# A minibinder for an MmcQ/YjbR family protein

Our target was an MmcQ/YjbR family DNA-binding protein from Alphaproteobacteria.

Target sequence: MTPDELREIVLAFPGAEEGVSYGQPSFKVNGKFFTRLRREDQSVVLLDVSHDEREMLMEAEPATFHITPHYKDYPSVLARIGTLHPGSLRNFLDRRWRKIAPRKLVKARDAGA

Starting binder: RPAISRDEEPYIDEYFFPAVEAGRAEEALRELLRRKSRESIARFLERVDPRWRRYVDLLRRIR

This is the structural model for those sequences.
Amino acid sequence: MTPDELREIVLAFPGAEEGVSYGQPSFKVNGKFFTRLRREDQSVVLLDVSHDEREMLMEAEPATFHITPHYKDYPSVLARIGTLHPGSLRNFLDRRWRKIAPRKLVKARDAGA
Amino acid sequence: RPAISRDEEPYIDEYFFPAVEAGRAEEALRELLRRKSRESIARFLERVDPRWRRYVDLLRRIR
């Protein structure tokens, strides 16, 4: 996917807001860090991914999933958007969104489903 | 100003490391102070990487 397609997918989540932090685009929900696109390698930062799940993803799809030393001790994985499937991105973002969004907003979305 | 969260630490580390290598540590600390509490920046410098501990004194001198 392209950076614009990533942006569209991220901003489709209720309460998602785009900003710029430390010179790069970033997204927040409820004032909390949701995700960002790393300019260095065009990777999206996927939070709330356990170390075991990250290892499995990197083994299964090494062209897509990777890590740098800065993220090693955090429950996160990096995914190159050029090869990451949009459906996979939505699933990872939904997991993060449900953890950080206001409870009322999550309940409203679930009720509308 | 909000505290630095655990989720943001790698992002801030990726920002801070090249600034230090370029000799621009004070400039980077001033940018952090625009966005985050001084107390949480001090905790970040003390915990995330031993190389950052020496910048706690510099942080204290920034007004």

Every structure here was computed, and every change in binding reflects a model's judgment of the interface rather than a measurement.

## The interface around the target's arginines

Step 1 made two replacements, D7A and R35V. The binder's Asp7 had formed a salt bridge with target Arg96, while its Arg35 lay against target Tyr22 and hydrogen-bonded to the backbone of target Val20. With this pair, the binder was expected to bind far less tightly, and the model could not place it reliably. Losing either polar link might explain that. The starting design stayed.

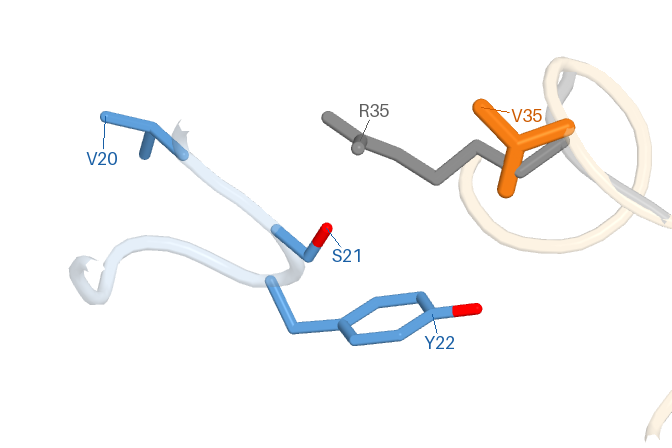
R35V overlaid on the earlier pose, with the old side chain gray, the new one orange, and target Val20, Ser21 and Tyr22 blue. Only one of the repeated predictions is pictured each time, with dashes for its possible hydrogen bonds; only those that persist from model to model count as bonds in the text.

Step 2 tried R6L and E14Y. Binder Arg6 only grazed target Asp73 and Tyr74. Binder Glu14 formed salt bridges with the target's Arg36 and Arg38, rested against its His70 and Tyr71, and hydrogen-bonded to that tyrosine. If you made these replacements, predicted binding went down, so neither was kept. No dependable pose emerged, but a neutral tyrosine was probably a poor substitute for an acid facing arginines.

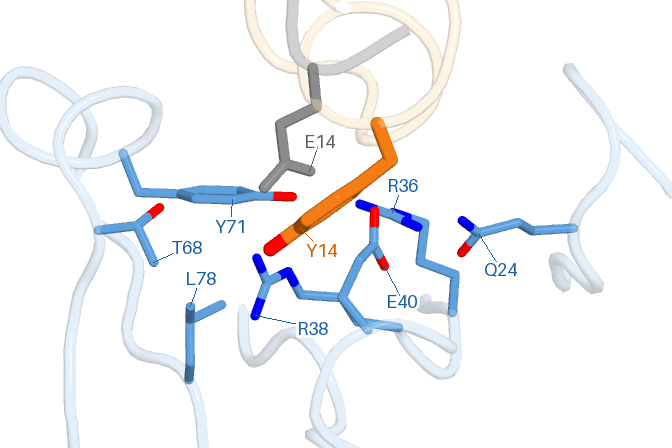
E14Y overlaid on the earlier pose, near target Arg36, Arg38 and Tyr71.

Step 3 combined R6L, E8M and E14S, revisiting those positions and adding binder Glu8, which leaned on target Phe33. With these, the binder was predicted to grip far worse, and the set was dropped. The model offered no trustworthy contacts. Serine lacks glutamate's reach and charge, although the change at position 8 could also have mattered.

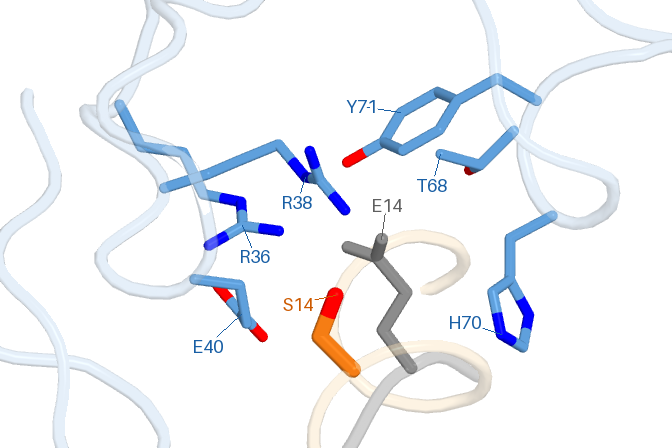
E14S overlaid on the earlier pose, near target Arg36, Arg38, His70 and Tyr71.

## The aromatic patch and the target's His70

Step 4 brought Y11V and R35E. Binder Tyr11 had touched target Ser21, Tyr22, Phe33 and Arg36, hydrogen-bonding to the target backbone at Ser21 and Gln24. Binder Arg35 still met target Val20 and Tyr22. With this pair, the binder was expected to bind more tightly, and it became the best design so far.

Val11 kept contact with target Tyr22 and Phe33, while the new Glu35 hydrogen-bonded to target Ser21 and formed a salt bridge with target Lys28. Binder Asp7 also gained a bridge to target Lys99, though close to the target's acidic Asp48. Better charge pairing plausibly helped, but we cannot divide the credit.

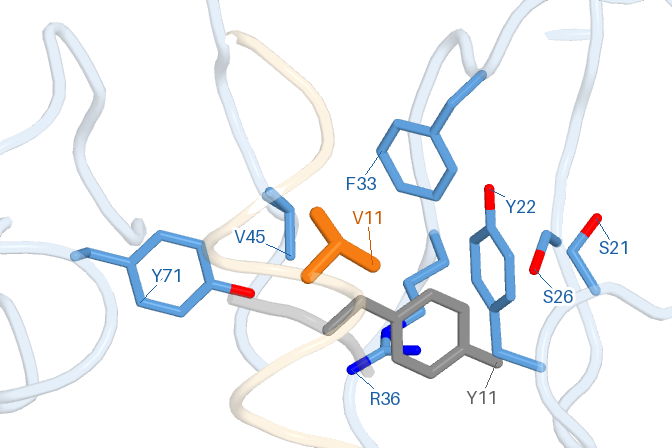
Y11V among target Ser21, Tyr22, Phe33 and Arg36.

Step 5 tried V11L and D13A. Binder Val11 sat against target Tyr22 and Phe33, and binder Asp13 hydrogen-bonded to target His70. If you made both replacements, modelled binding went down, so the pair was set aside. Leu11 met target Phe33, Arg36 and Tyr71, leaving Tyr22, and Ala13 simply rested on the histidine. Binder Glu35 also lost its hydrogen bond to target Ser21. Those losses may have outweighed the new packing.

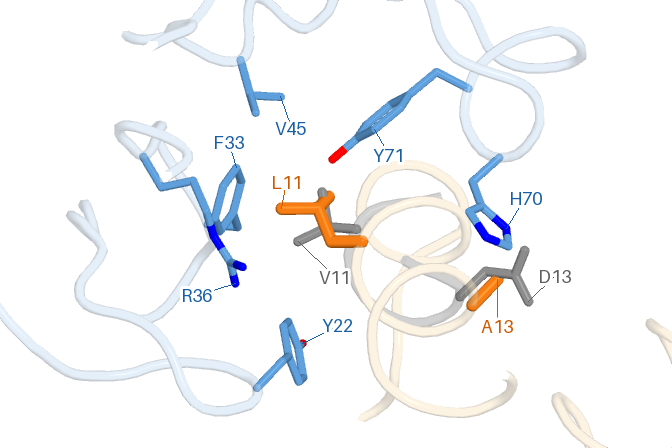
V11L and D13A with target Tyr22, Phe33, Arg36, His70 and Tyr71.

Step 6 made E14L and F17L. Both old side chains lay against target His70, and Glu14 also held target Arg36, Arg38 and Tyr71. With the leucines, the binder was predicted to grip far worse, and they were dropped. Its position became uncertain. Leucine can neither balance an arginine's charge nor offer a side-chain hydrogen bond, which suggests one cause.

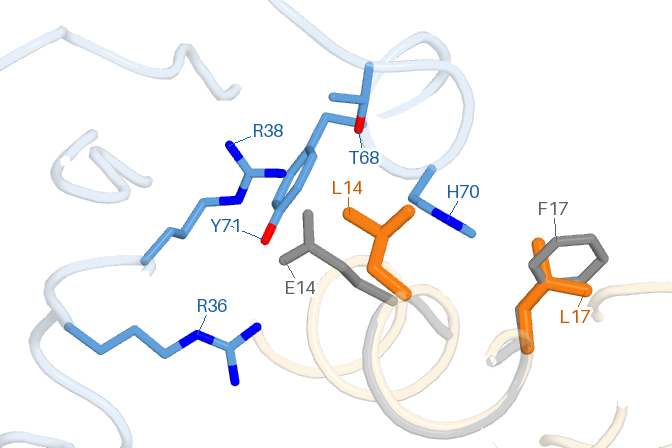
E14L and F17L overlaid on the earlier pose, with target Arg36, Arg38, His70 and Tyr71.

Step 7 combined I12Y, E14H and F17I, changing those same positions along with binder Ile12, which touched target Tyr22. With this trio, the binder was expected to bind far less tightly, and nothing was carried forward. Again there was no reliable pose. Histidine supplies no negative charge, so the result fitted a need for acid at position 14, though Glu14 had never been changed alone.

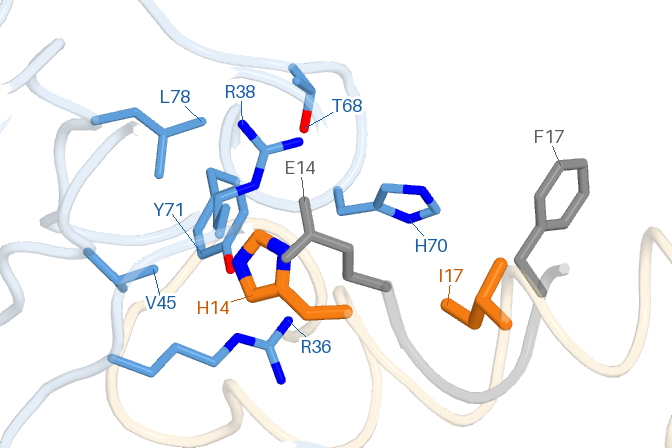
E14H and F17I overlaid on the earlier pose, with target Arg36, Arg38, His70 and Tyr71.

Step 8 brought E8I and P10S. Binder Glu8 now hydrogen-bonded to target Tyr22 besides touching Phe33, and binder Pro10 nestled against target Tyr71 and Tyr74. If you made these replacements, predicted binding went down sharply, and both were discarded. The model found no convincing arrangement. Isoleucine cannot make that hydrogen bond, and serine probably offered the tyrosines less surface than proline's ring.

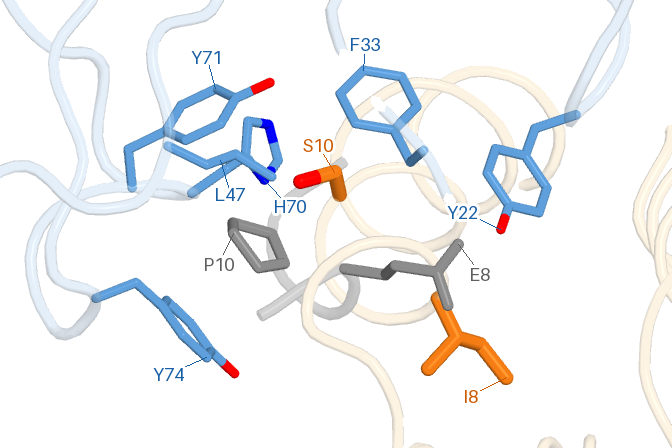
P10S and E8I overlaid on the earlier pose, with target Tyr22, Phe33, Tyr71 and Tyr74.

Step 9 made V11L, I12V and D13A. The binder's Val11 and Ile12 shared target Tyr22, with Val11 also on target Phe33 and Asp13 bonded to target His70. With these replacements, the binder was predicted to grip about the same, so the step 4 design stayed.

Leu11 touched target Tyr22, Phe33 and Val45, while Val12 and Ala13 rested on their predecessors' partners. Binder Glu8 gained a hydrogen bond to the backbone of target Phe33, but binder Glu35 lost its polar links to target Ser21 and Lys28. Notice that only I12V separated this variant from step 5. Perhaps the smaller neighbour helped leucine fit.

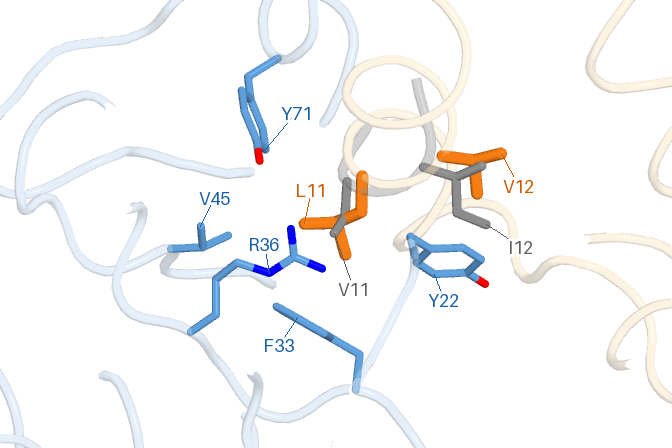
V11L and I12V with target Tyr22, Phe33 and Val45.

## The flanks at the target's Tyr74 and Tyr22

Step 10 tried E9F, D13E and E35W. The old side chains hydrogen-bonded to target Tyr74, His70 and Ser21, respectively, and Glu35 also paired with target Lys28. With this set, the binder was expected to bind far less tightly, and it was dropped. Without a dependable pose, we can only suspect that trading acids for bulky rings cost useful polar contacts.

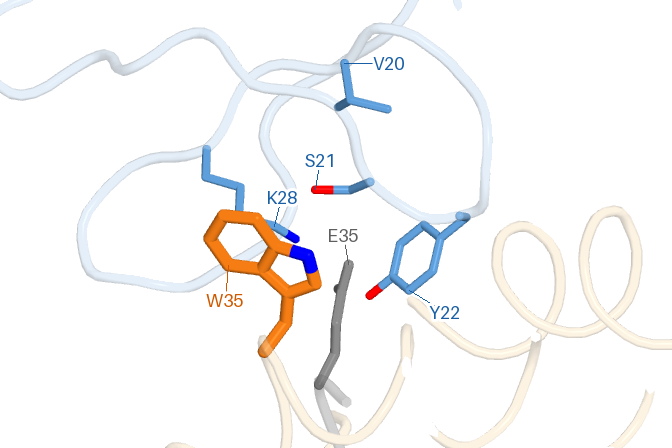
E35W beside target Val20, Ser21, Tyr22 and Lys28.

Step 11 combined P10W, L32F and R47L. Binder Pro10 lay against target Tyr71 and Tyr74, binder Leu32 against target Tyr22, and binder Arg47 just brushed target Tyr74. If you made these replacements, computed binding fell steeply, and none was kept. The complex was too uncertain to interpret, although tryptophan may have been too large for proline's place.

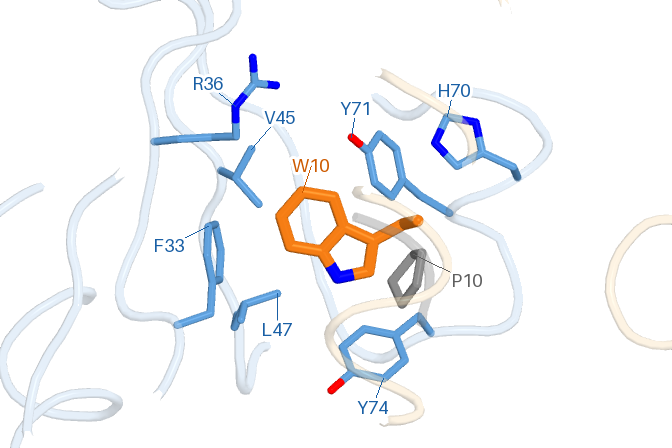
P10W among target Leu47, His70, Tyr71 and Tyr74.

Step 12 brought D7F, E9Q and Y15W. Binder Asp7 bridged target Arg96 and Lys99, binder Glu9 hydrogen-bonded to target Tyr74, and binder Tyr15 leaned on target Tyr22. With these, the binder was predicted to grip far worse, and the best design so far stood. The model could not settle its placement. Removing the acid facing those basic residues was one plausible cause.

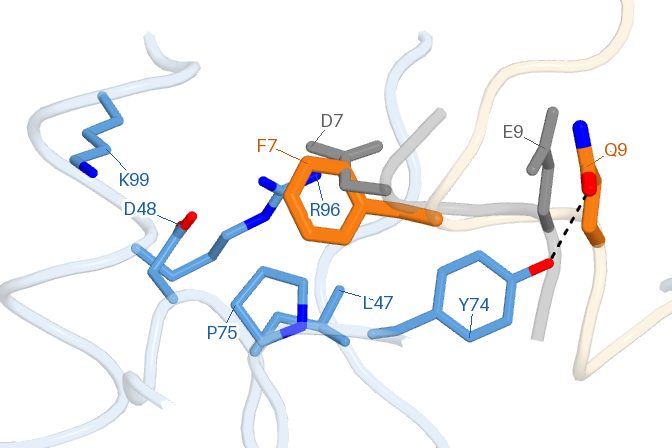
D7F and E9Q with target Asp48, Tyr74, Arg96 and Lys99.

Step 13 made E8H and D13R. Binder Glu8 had engaged target Tyr22 and Phe33, and binder Asp13 target His70. With this pair, the binder was expected to bind far less tightly, so neither stayed. His8 still touched the phenylalanine but lost the hydrogen bond to the tyrosine, while Arg13 only skimmed target His70 and Tyr74. A new contact between binder Val11 and target Tyr71 apparently could not compensate.

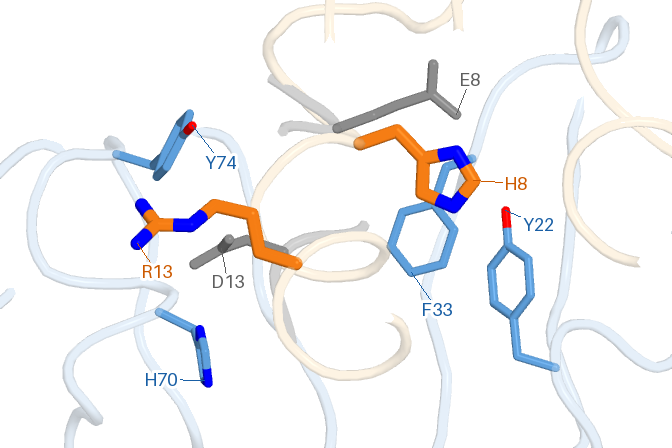
E8H and D13R with target Tyr22, Phe33, His70 and Tyr74.

## The middle of the binder's first helix and its neighbours

Step 14 tried V11L and F17D. Binder Val11 touched target Tyr22 and Phe33, and binder Phe17 rested on target His70. If you made these replacements, predicted binding went up, giving a new best design so far.

Leu11 kept both aromatic partners and reached target Val45 and Tyr71. Asp17 added a hydrogen bond to the histidine, and binder Arg6 engaged target Asp73 and Tyr74, although binder Glu14 lost its bridge to target Arg36. Remember that leucine had brought no gain alongside D13A. Its fuller packing may have depended on its neighbours, or Asp17 may have supplied the benefit.

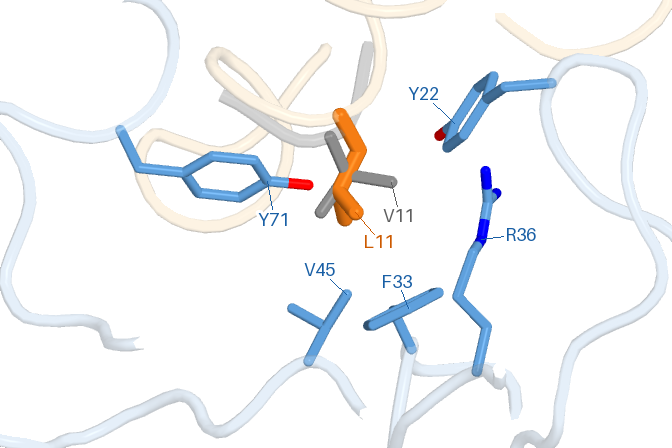
V11L among target Tyr22, Phe33, Val45 and Tyr71.

Step 15 combined S5R, D13A and L32I. Binder Ser5, in a loop, had no lasting partner, while the binder's Asp13 and Leu32 lay against target His70 and Tyr22, respectively. With these, the binder was predicted to grip better, and all were carried forward.

Arg5 reached target Lys32, despite their like charges, and Ala13 and Ile32 preserved the existing packing. Binder Glu14 regained its bridge to target Arg36, while the binder's Glu8 and Glu9 lost hydrogen bonds. These mixed contacts gave no clear explanation. Alanine favors helices, and Asp17 may have made the acid at position 13 dispensable.

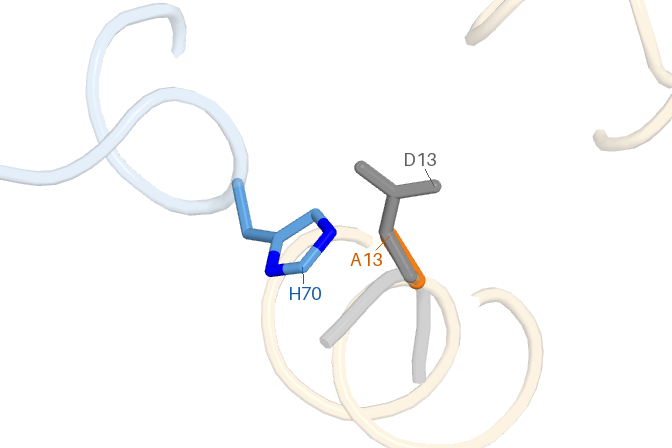
D13A beside target His70.

Step 16 brought I12V, P18E and K36V. Binder Ile12 touched target Tyr22, binder Lys36 only grazed it, and binder Pro18 had no consistent contact. With this trio, the binder was expected to bind more tightly, and it became the best design so far.

Both valines behaved much like their predecessors, and Glu18 sat near target Glu40, hardly an attractive pairing. Binder Asp7 recovered its bridge to target Lys99, and binder Glu8 its hydrogen bond to target Tyr22, which binder Ile32 no longer touched. Removing a proline may have steadied the helix, but no variant isolated that effect.

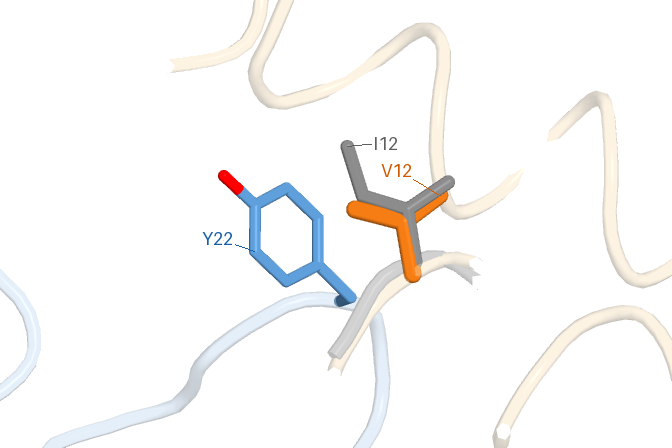
I12V beside target Tyr22.

## The start of the binder's first helix

Step 17 made E9L, P10Y and D17L. The binder's Glu9 and Asp17 hydrogen-bonded to target Tyr74 and His70, respectively, and its Pro10 met target Tyr71 and Tyr74. If you made these replacements, predicted binding went far down, and they were dropped. Each new residue touched the same partners, but those hydrogen bonds vanished. Binder Leu11 also lost target Tyr71, and binder Glu14 lost target His70, perhaps because the bulky tyrosine displaced the helix.

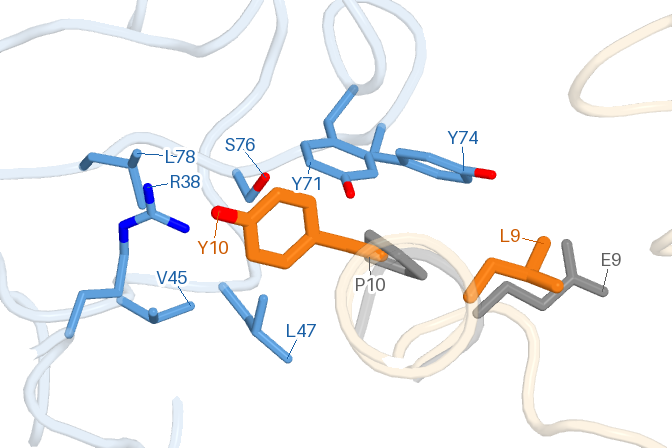
P10Y and E9L with target Leu47, Tyr71 and Tyr74.

Step 18 tried R5I and E8W. Binder Arg5 lay against target Lys32. Binder Glu8 touched target Tyr22 and Phe33, hydrogen-bonding to the former and to the latter's backbone. With this pair, the binder was predicted to grip far worse, and neither was kept.

Ile5 found no steady partner, while Trp8 spread across target Ser21, Tyr22, Ser26, Lys28 and Phe33 without those hydrogen bonds. Binder Asp7 lost target Lys99, and binder Leu11 lost target Tyr22. Broader contact apparently could not replace specific polar links.

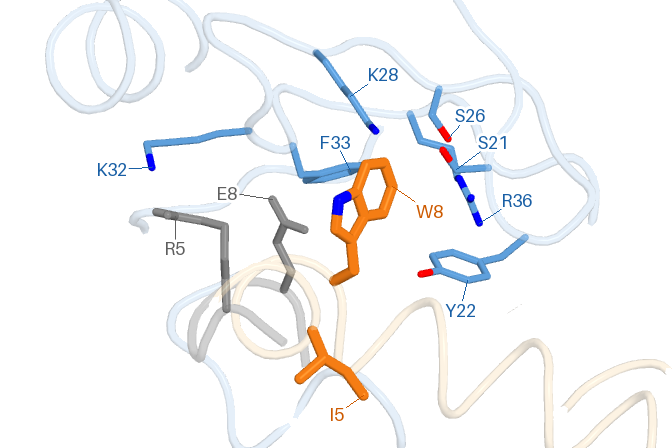
E8W and R5I with target Ser21, Tyr22, Lys28, Lys32 and Phe33.

Step 19 combined D7E and E8S. Binder Asp7 paired with target Arg96 and Lys99, and binder Glu8 held target Tyr22 and Phe33. With these, the binder was expected to bind far less tightly, so both were discarded. Glu7 kept the arginine and touched target Tyr74 but lost the lysine. Ser8 kept its tyrosine but no longer reached the phenylalanine. Side-chain length may therefore have mattered at either position.

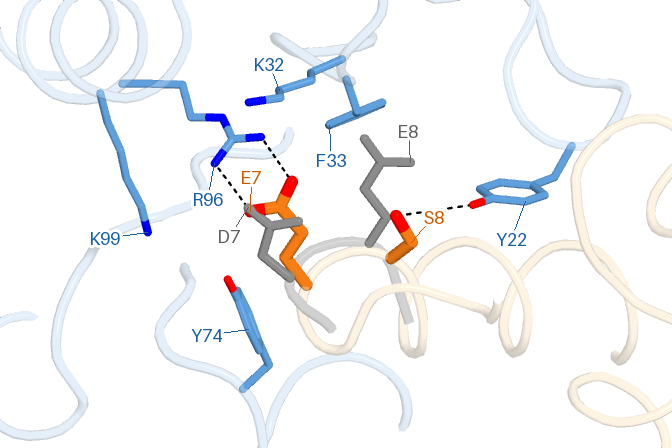
D7E and E8S with target Tyr22, Phe33, Tyr74, Arg96 and Lys99.

## The whole interface

The overall best was the step 16 design, carrying S5R, Y11L, I12V, D13A, F17D, P18E, L32I, R35E and K36V. It was predicted to bind far better than the start, with a confidently modelled interface.

Final binder: RPAIRRDEEPLVAEYFDEAVEAGRAEEALREILREVSRESIARFLERVDPRWRRYVDLLRRIR

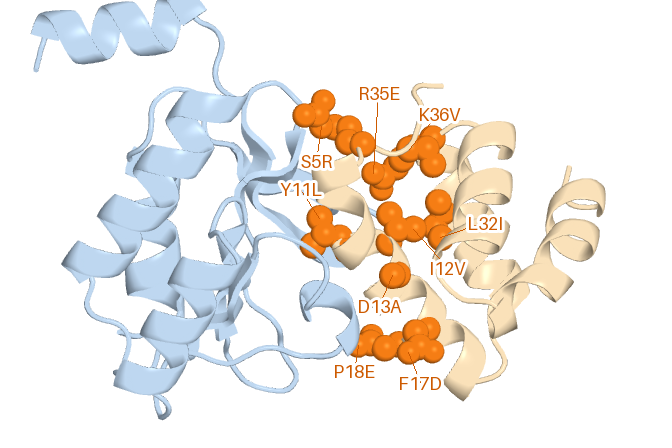
The final complex, with the target pale blue, the binder pale orange, and side chains that differ from the start as orange spheres.

So what did this target want? The predictions favored a helix carrying well-placed acids: Asp7 for target Arg96 and Lys99, Glu8 for target Tyr22 and Phe33, and Glu14 for target Arg36, Arg38 and Tyr71. Every variant that changed one of these fared worse, though always with other replacements present. The favored design also offered Glu9 to target Tyr74, Asp17 to target His70 and, from the second helix, Glu35 to target Ser21 and Tyr22.

Between the acids, the predictions favored modest nonpolar side chains: Pro10 against target Tyr71 and Tyr74, leucine or valine at position 11 against target Tyr22 and Phe33, and Val12 joining the binder's aromatic Tyr15 on target Tyr22. They disfavored combinations that put large rings at binder positions 7 through 10, removed the charge at position 14, or changed the reach of the side chains at positions 7 and 8.